Engineer: The target comes from CysJ, the sulfite reductase flavoprotein alpha-component of Buchnera aphidicola: YKPAVATVLLNQKITGRNSTKDVHHIELDITNSNIVYTPGDALGVWYQNSSQLIKQILKLLSIRISDKVKVKDKIITIFEALKKNFELTTNTKHIIQKYTDVTQNKFLKKIISDNKKLNNYVKKTPLLKMIYDHPKKLSSQQLISILRPLKPRLYSISSSQSEMNDEVHITVGVVKKQISGTIHLGGSSSYLSQFLKIDDSVKIFVEEKSNFRLP

The starting binder is a nanobody: QVQLVESGGGMVQPGGSLRLSCAASGFTFSDYLMAWVRRAPGKGPEWVSDISGSGDSTSYADSVKGRFTISRDNAKNTLYLQMNSLKPEDTALYYCVREYYEHWQTFWSWGQGTQVTVSS

The two are predicted to dock like this:
Amino acid sequence: YKPAVATVLLNQKITGRNSTKDVHHIELDITNSNIVYTPGDALGVWYQNSSQLIKQILKLLSIRISDKVKVKDKIITIFEALKKNFELTTNTKHIIQKYTDVTQNKFLKKIISDNKKLNNYVKKTPLLKMIYDHPKKLSSQQLISILRPLKPRLYSISSSQSEMNDEVHITVGVVKKQISGTIHLGGSSSYLSQFLKIDDSVKIFVEEKSNFRLP
Amino acid sequence: QVQLVESGGGMVQPGGSLRLSCAASGFTFSDYLMAWVRRAPGKGPEWVSDISGSGDSTSYADSVKGRFTISRDNAKNTLYLQMNSLKPEDTALYYCVREYYEHWQTFWSWGQGTQVTVSS
């Protein structure tokens, strides 16, 4: 699907300040889009990675924030590339293999040689933790070669277009993980909850409920 | 297909009581946290109460503590909200909500809502 652009109308925490749950209600203006949805559909949202996460990764890899890289047909800074184009939180077997090949890390070589160890490592180790535990000087282009393209995240739609034909509402739970004594927010949930402000633009698409299956 | 159907709303005088029900289908009800969320006229949503899949753990917004009781009957796939000592500010559309996890993210399924109106 081609994405549409929506404008943020409201971003409100709907759990109490003393609640252990951190849940946000977000209202998006879809006026003049061709978006059609029904209750039960999901909204795909392209998010941006936090500047903090990007800077941590670049520091661990000895990469200057202003270094240039080629992404598709554009030359941009590595900071801009990581902010909008690449997955920085989820680790995969592909990423681990590529990182190991580029760094020649001895511990990771043992991990990838044993499928059982690799499966367990993928489940336990977010991307930042792998880089934190096994830092190495890389070029900006080497880093890009390791990473996977950013994927949109799906969120439950809490509105009815028959009642609000120019708006879509979503519910977002804030995801937090602790890595090396520091709390790290989920990339998409932190983007939506903490950084997305009224009047900001966000790229979205509708995933029809026939494609959005529950286990 | 997941379905959540609320009922039991209506008009009631201040100080009165209502019991909301939510009939759930299309999933293993006892595996999931369920919640009530309300939206008052001209206001944003408010997380009212939630209950664990087993029913052992509950939580409430400060605005309803001591007046509302969430419960579930896992044999009947039904979520309840007993609302006592109702106030005009409890007037809202009340939604039944299922919380579930997929790929390290939390998602919610929403019902259509049932209207509660508290007025003299």

How does it sit?

Analyst: All structures and binding effects here are computed predictions, not laboratory measurements. Numbering runs sequentially along each chain, without an antibody scheme. In the binder's CDR3 loop, Trp108 lies against target Val23 and Thr171 to Gly173, while Glu99 forms a salt bridge with target Lys21. Framework residues Pro45 and Trp47 rest on target Ile14.

Engineer: What about leucine in place of binder Phe107, which touches target Leu154, Tyr155 and Phe212?

Analyst: It probably ranks worse, so phenylalanine stays. The binder shifts, and leucine meets target Phe212 and Leu214. A lost backbone hydrogen bond between binder Trp47 and target Ile14 may contribute.

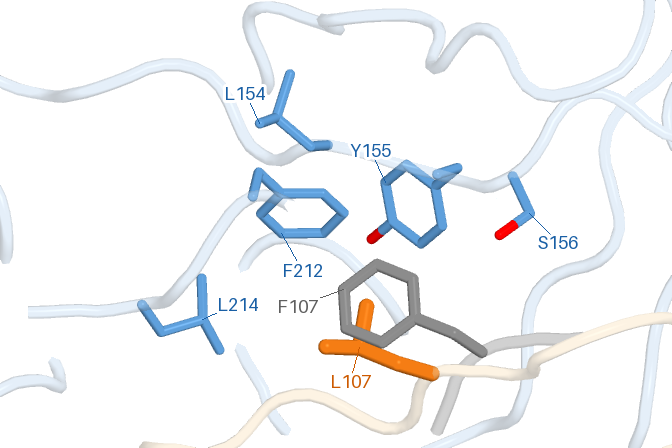
Leucine (orange) in place of binder Phe107 (gray), with target Leu154, Tyr155, Phe212 and Leu214 in blue. Each close-up shows one of several predicted models, with close polar atoms joined by dashes; a bond that most other predictions lack is treated as absent in the text.

Engineer: And arginine in place of binder Tyr100, which leans on target Leu214?

Analyst: Predicted binding is about the same, and the parent sequence stands. Arginine reaches target Pro215 in a shifted pose, perhaps trading one contact for a comparable one.

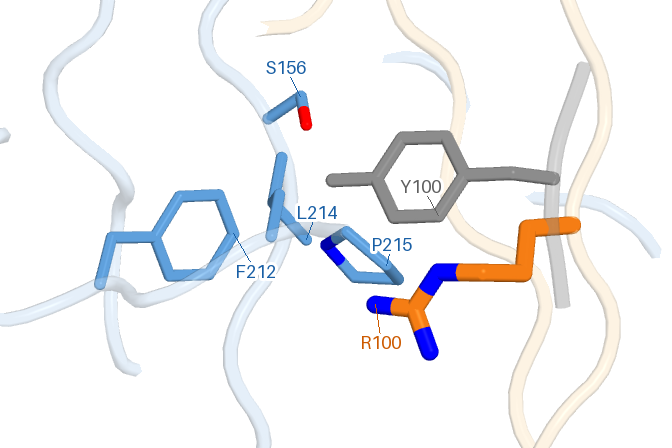
Arginine in place of binder Tyr100, near target Leu214 and Pro215.

Engineer: Suppose the binder has asparagine in place of Leu33, which grazes target Lys21, plus tyrosine in place of Phe107, beside target Leu154, Tyr155 and Phe212?

Analyst: That mutant ranks better and becomes the parent sequence. Asn33 still only brushes target Lys21, while Tyr107 contacts target Leu154 and Leu214. The pose moves, bringing binder Trp104 onto target Pro126. The new seating may help, but neither mutation can be credited alone.

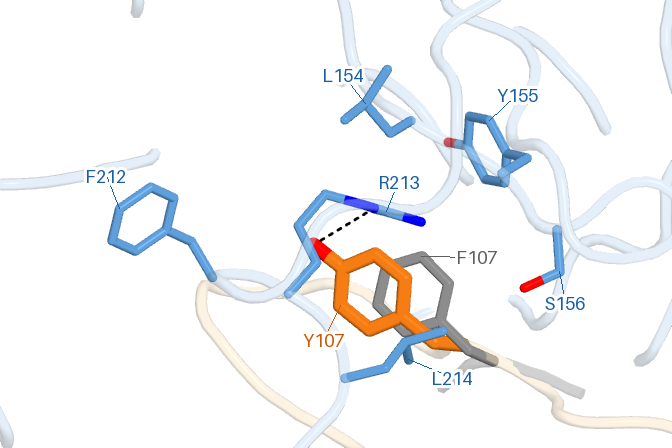
Tyrosine in place of binder Phe107, near target Leu154, Tyr155 and Leu214.

Engineer: What about leucine in place of binder Asn33, at the edge of target Lys21, with arginine in place of Glu99, that lysine's salt-bridge partner?

Analyst: The pair is predicted to destabilize the complex greatly and is dropped. No reliable pose emerges. Putting a positive charge beside lysine is a plausible cause, although the mutations are not separated.

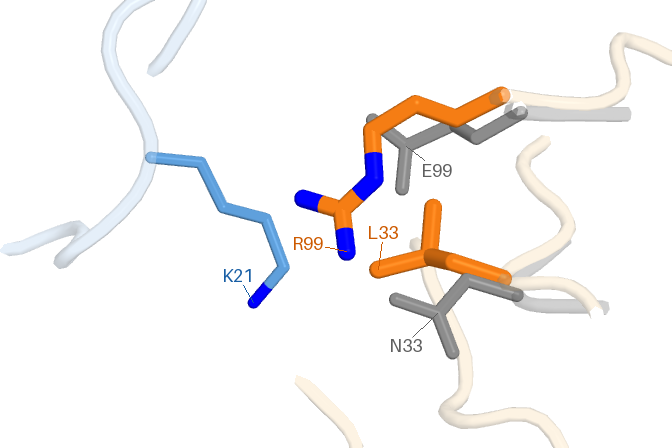
Leucine and arginine in place of binder Asn33 and Glu99, with target Lys21.

Engineer: And leucine in place of Asn33 with histidine in place of Glu99, at those same binder positions by target Lys21?

Analyst: Again the modelled interaction gets far weaker, with no dependable pose, and the parent sequence stays. Histidine is mostly neutral, so losing the acid could explain both mutants, though both also carry Leu33.

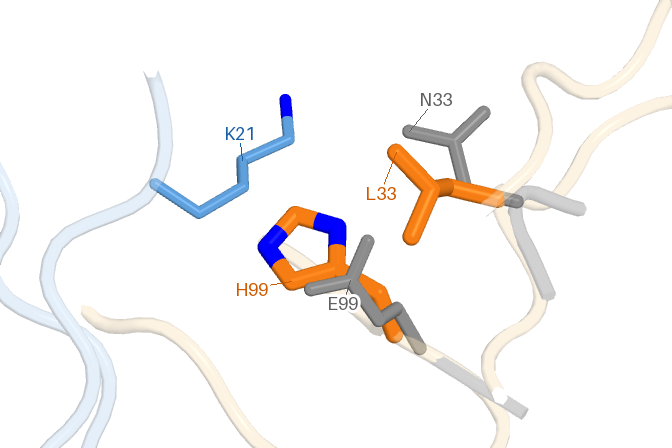
Leucine and histidine in place of binder Asn33 and Glu99, with target Lys21.

Engineer: Binder Trp108 now touches target Val23 and Thr171, and its backbone hydrogen-bonds to target Ser156. What does serine in place of Trp108 do?

Analyst: It is predicted to weaken binding sharply and is not kept. The binder's placement becomes uncertain. Serine is presumably too small and polar to cover that patch.

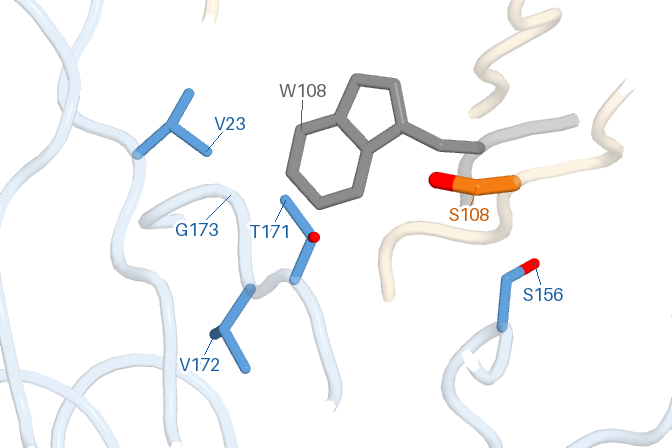
Serine in place of binder Trp108, near target Val23, Ser156 and Thr171.

Engineer: And phenylalanine in place of binder Trp108, on the same patch?

Analyst: This is predicted to stabilize the complex greatly, and it is carried forward. Phe108 keeps those contacts and adds target Val172 and Gly173. The smaller ring probably fits the strand more snugly while still burying nonpolar surface.

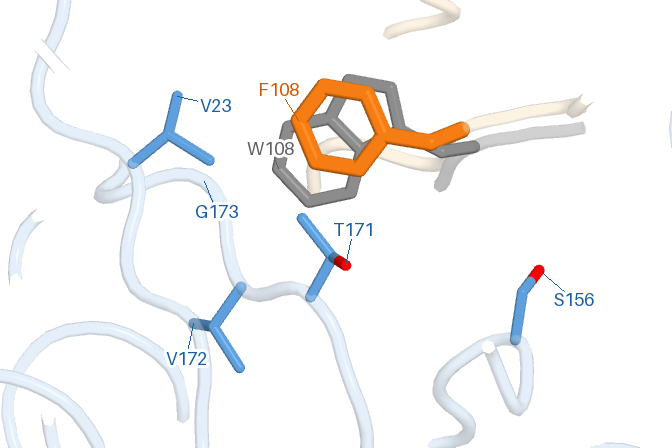
Phenylalanine in place of binder Trp108, near target Val23 and Thr171 to Gly173.

Engineer: Binder Tyr107 now rests on target Phe212 and Leu214. How does methionine in place of Tyr107 fare?

Analyst: The modelled interaction gets weaker, so tyrosine remains. Methionine turns to target Tyr155, and binder Arg98 and Tyr100 lose their hold on the target's end, at Leu214 and Pro215. Whether that causes the decline is unclear.

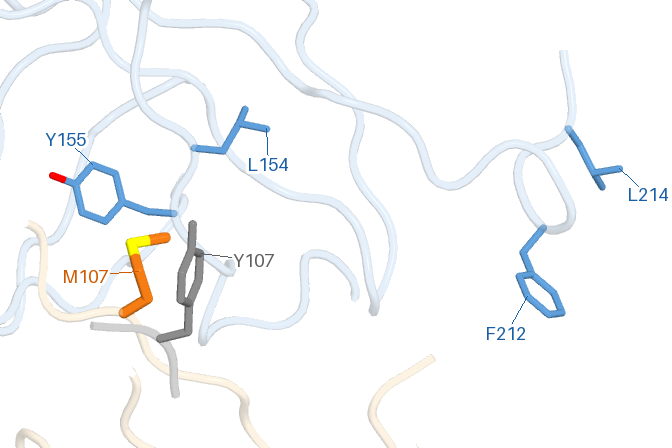
Methionine in place of binder Tyr107, near target Tyr155, Phe212 and Leu214.

Engineer: What about leucine in place of binder Tyr107, starting from the same contacts?

Analyst: It ranks about level and is not adopted. Leucine also moves to target Tyr155 with the same losses, so those cannot alone explain methionine's result. Here binder Gln1 picks up target Arg213 to Pro215, possibly compensating.

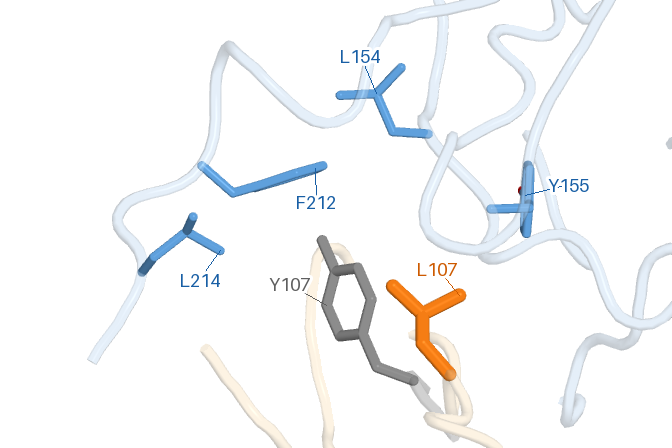
Leucine in place of binder Tyr107, near target Tyr155, Phe212 and Leu214.

Engineer: Binder Gln105 touches target Tyr155 and hydrogen-bonds to the backbone of target Leu154. What happens with leucine in place of Gln105?

Analyst: Predicted binding hardly moves, and the parent sequence holds. Leucine gives up the hydrogen bond and lies against target Arg153, which suggests that bond is replaceable.

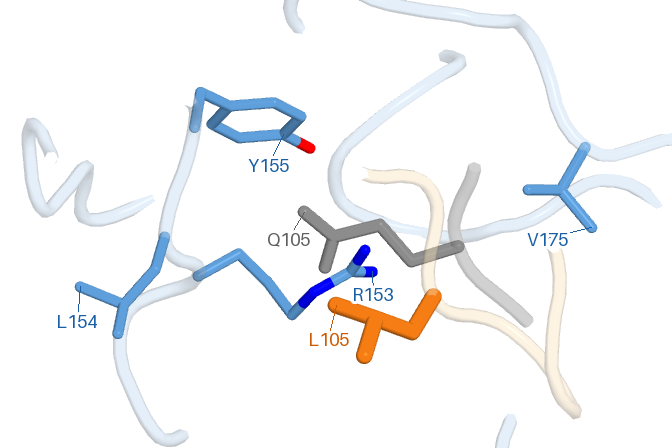
Leucine in place of binder Gln105, near target Arg153, Leu154 and Tyr155.

Engineer: And glutamate in place of binder Gln105, from that same spot by target Leu154 and Tyr155?

Analyst: The mutation is predicted to strengthen binding and joins the parent sequence. Glu105 forms a salt bridge with target Arg153 and hydrogen-bonds to the target backbone at Gly187, Ser188 and Ser189, plus the Ser189 side chain. These three residues begin a helix, where exposed amide groups likely suit a carboxylate. Binder Thr106 also gains a backbone hydrogen bond with target Gly173.

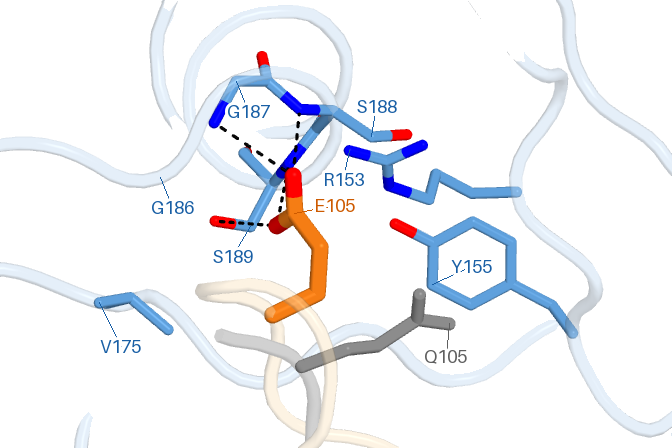
Glutamate in place of binder Gln105, near target Arg153 and Gly186 to Ser189.

Engineer: Binder Tyr107 now lies along target Arg153, Leu154 and Tyr155. What about phenylalanine in place of Tyr107?

Analyst: The ranking is essentially unchanged, so tyrosine stays. Phenylalanine still meets target Arg153 and Tyr155, suggesting the hydroxyl adds little in this setting.

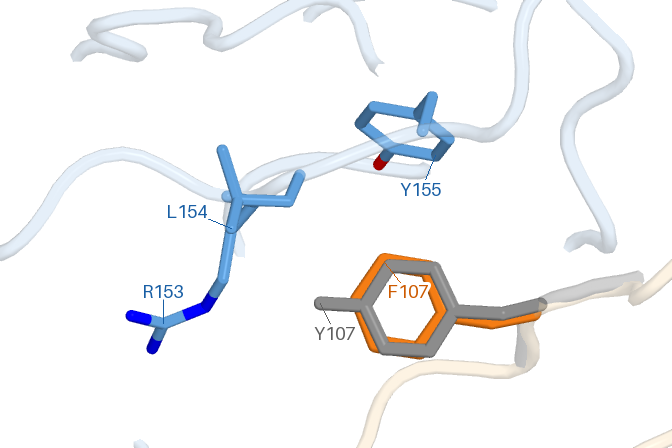
Phenylalanine in place of binder Tyr107, with target Arg153, Leu154 and Tyr155.

Engineer: And aspartate in place of binder Tyr101, which covers target Val175 and Lys177?

Analyst: The modelled interaction stays much the same, and the mutation is left out. Aspartate only skims target Lys177, so the ring's contacts seem dispensable. Binder Glu105 loses its salt bridge, but one between binder Arg39 and target Glu27 may offset that.

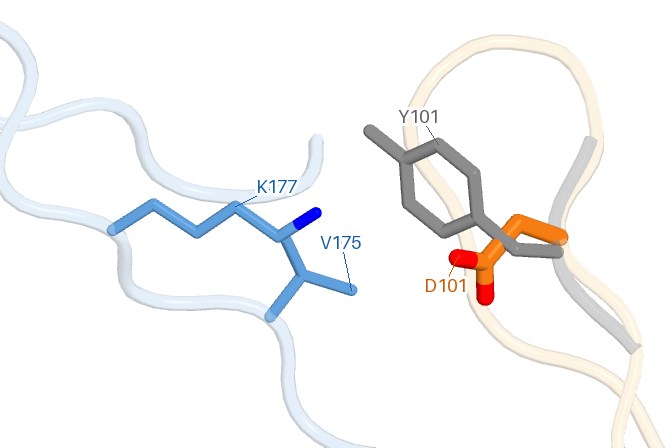
Aspartate in place of binder Tyr101, with target Val175 and Lys177.

Engineer: What about leucine in place of binder Thr106, which pairs backbone to backbone with target Gly173?

Analyst: It ranks alongside the parent sequence, which is retained. Leucine preserves both the contact and the hydrogen bond, probably because main-chain pairing depends little on this side chain.

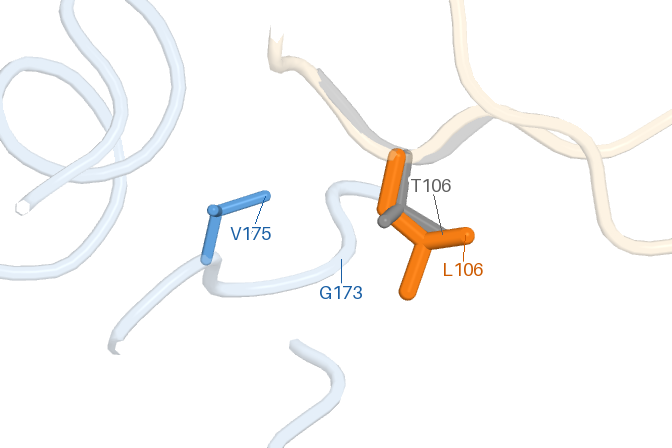
Leucine in place of binder Thr106, with target Gly173 and Val175.

Engineer: Which variant ranks best overall?

Analyst: The one carrying Asn33, Glu105, Tyr107 and Phe108, which ranks far better than the start and has a confidently predicted interface: QVQLVESGGGMVQPGGSLRLSCAASGFTFSDYNMAWVRRAPGKGPEWVSDISGSGDSTSYADSVKGRFTISRDNAKNTLYLQMNSLKPEDTALYYCVREYYEHWETYFSWGQGTQVTVSS

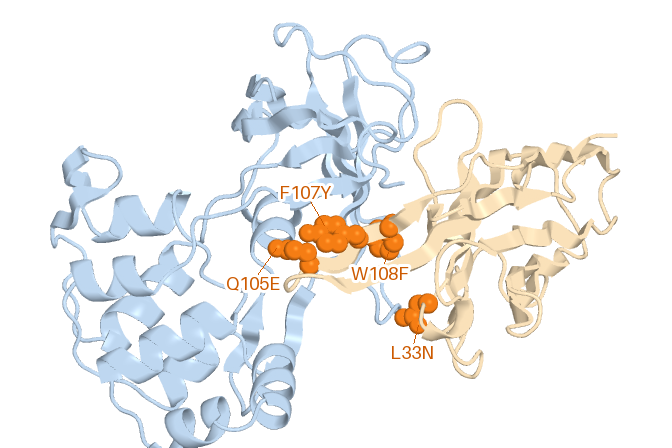
The whole final complex, with the target pale blue, the binder pale orange and side chains differing from the start as orange spheres.

Engineer: So what does this target want from a binder?

Analyst: The predictions favor a compact aromatic ring at binder position 108, against target Val23, Thr171 and Gly173, and glutamate at 105, facing target Arg153 and the helix start. They also favor keeping binder Glu99 opposite target Lys21, though that evidence comes from double mutants. Binder Pro45 and Trp47 cover target Ile14, and binder Trp104 spans target Pro126 and Val175, but none of these three is varied.

Binder positions 100, 101 and 106 tolerate the substitutions tried. Position 107 depends on context: tyrosine serves well, and phenylalanine or leucine can match it. The predictions argue against methionine there, a small polar residue at 108, and arginine or histidine at 99 together with Leu33.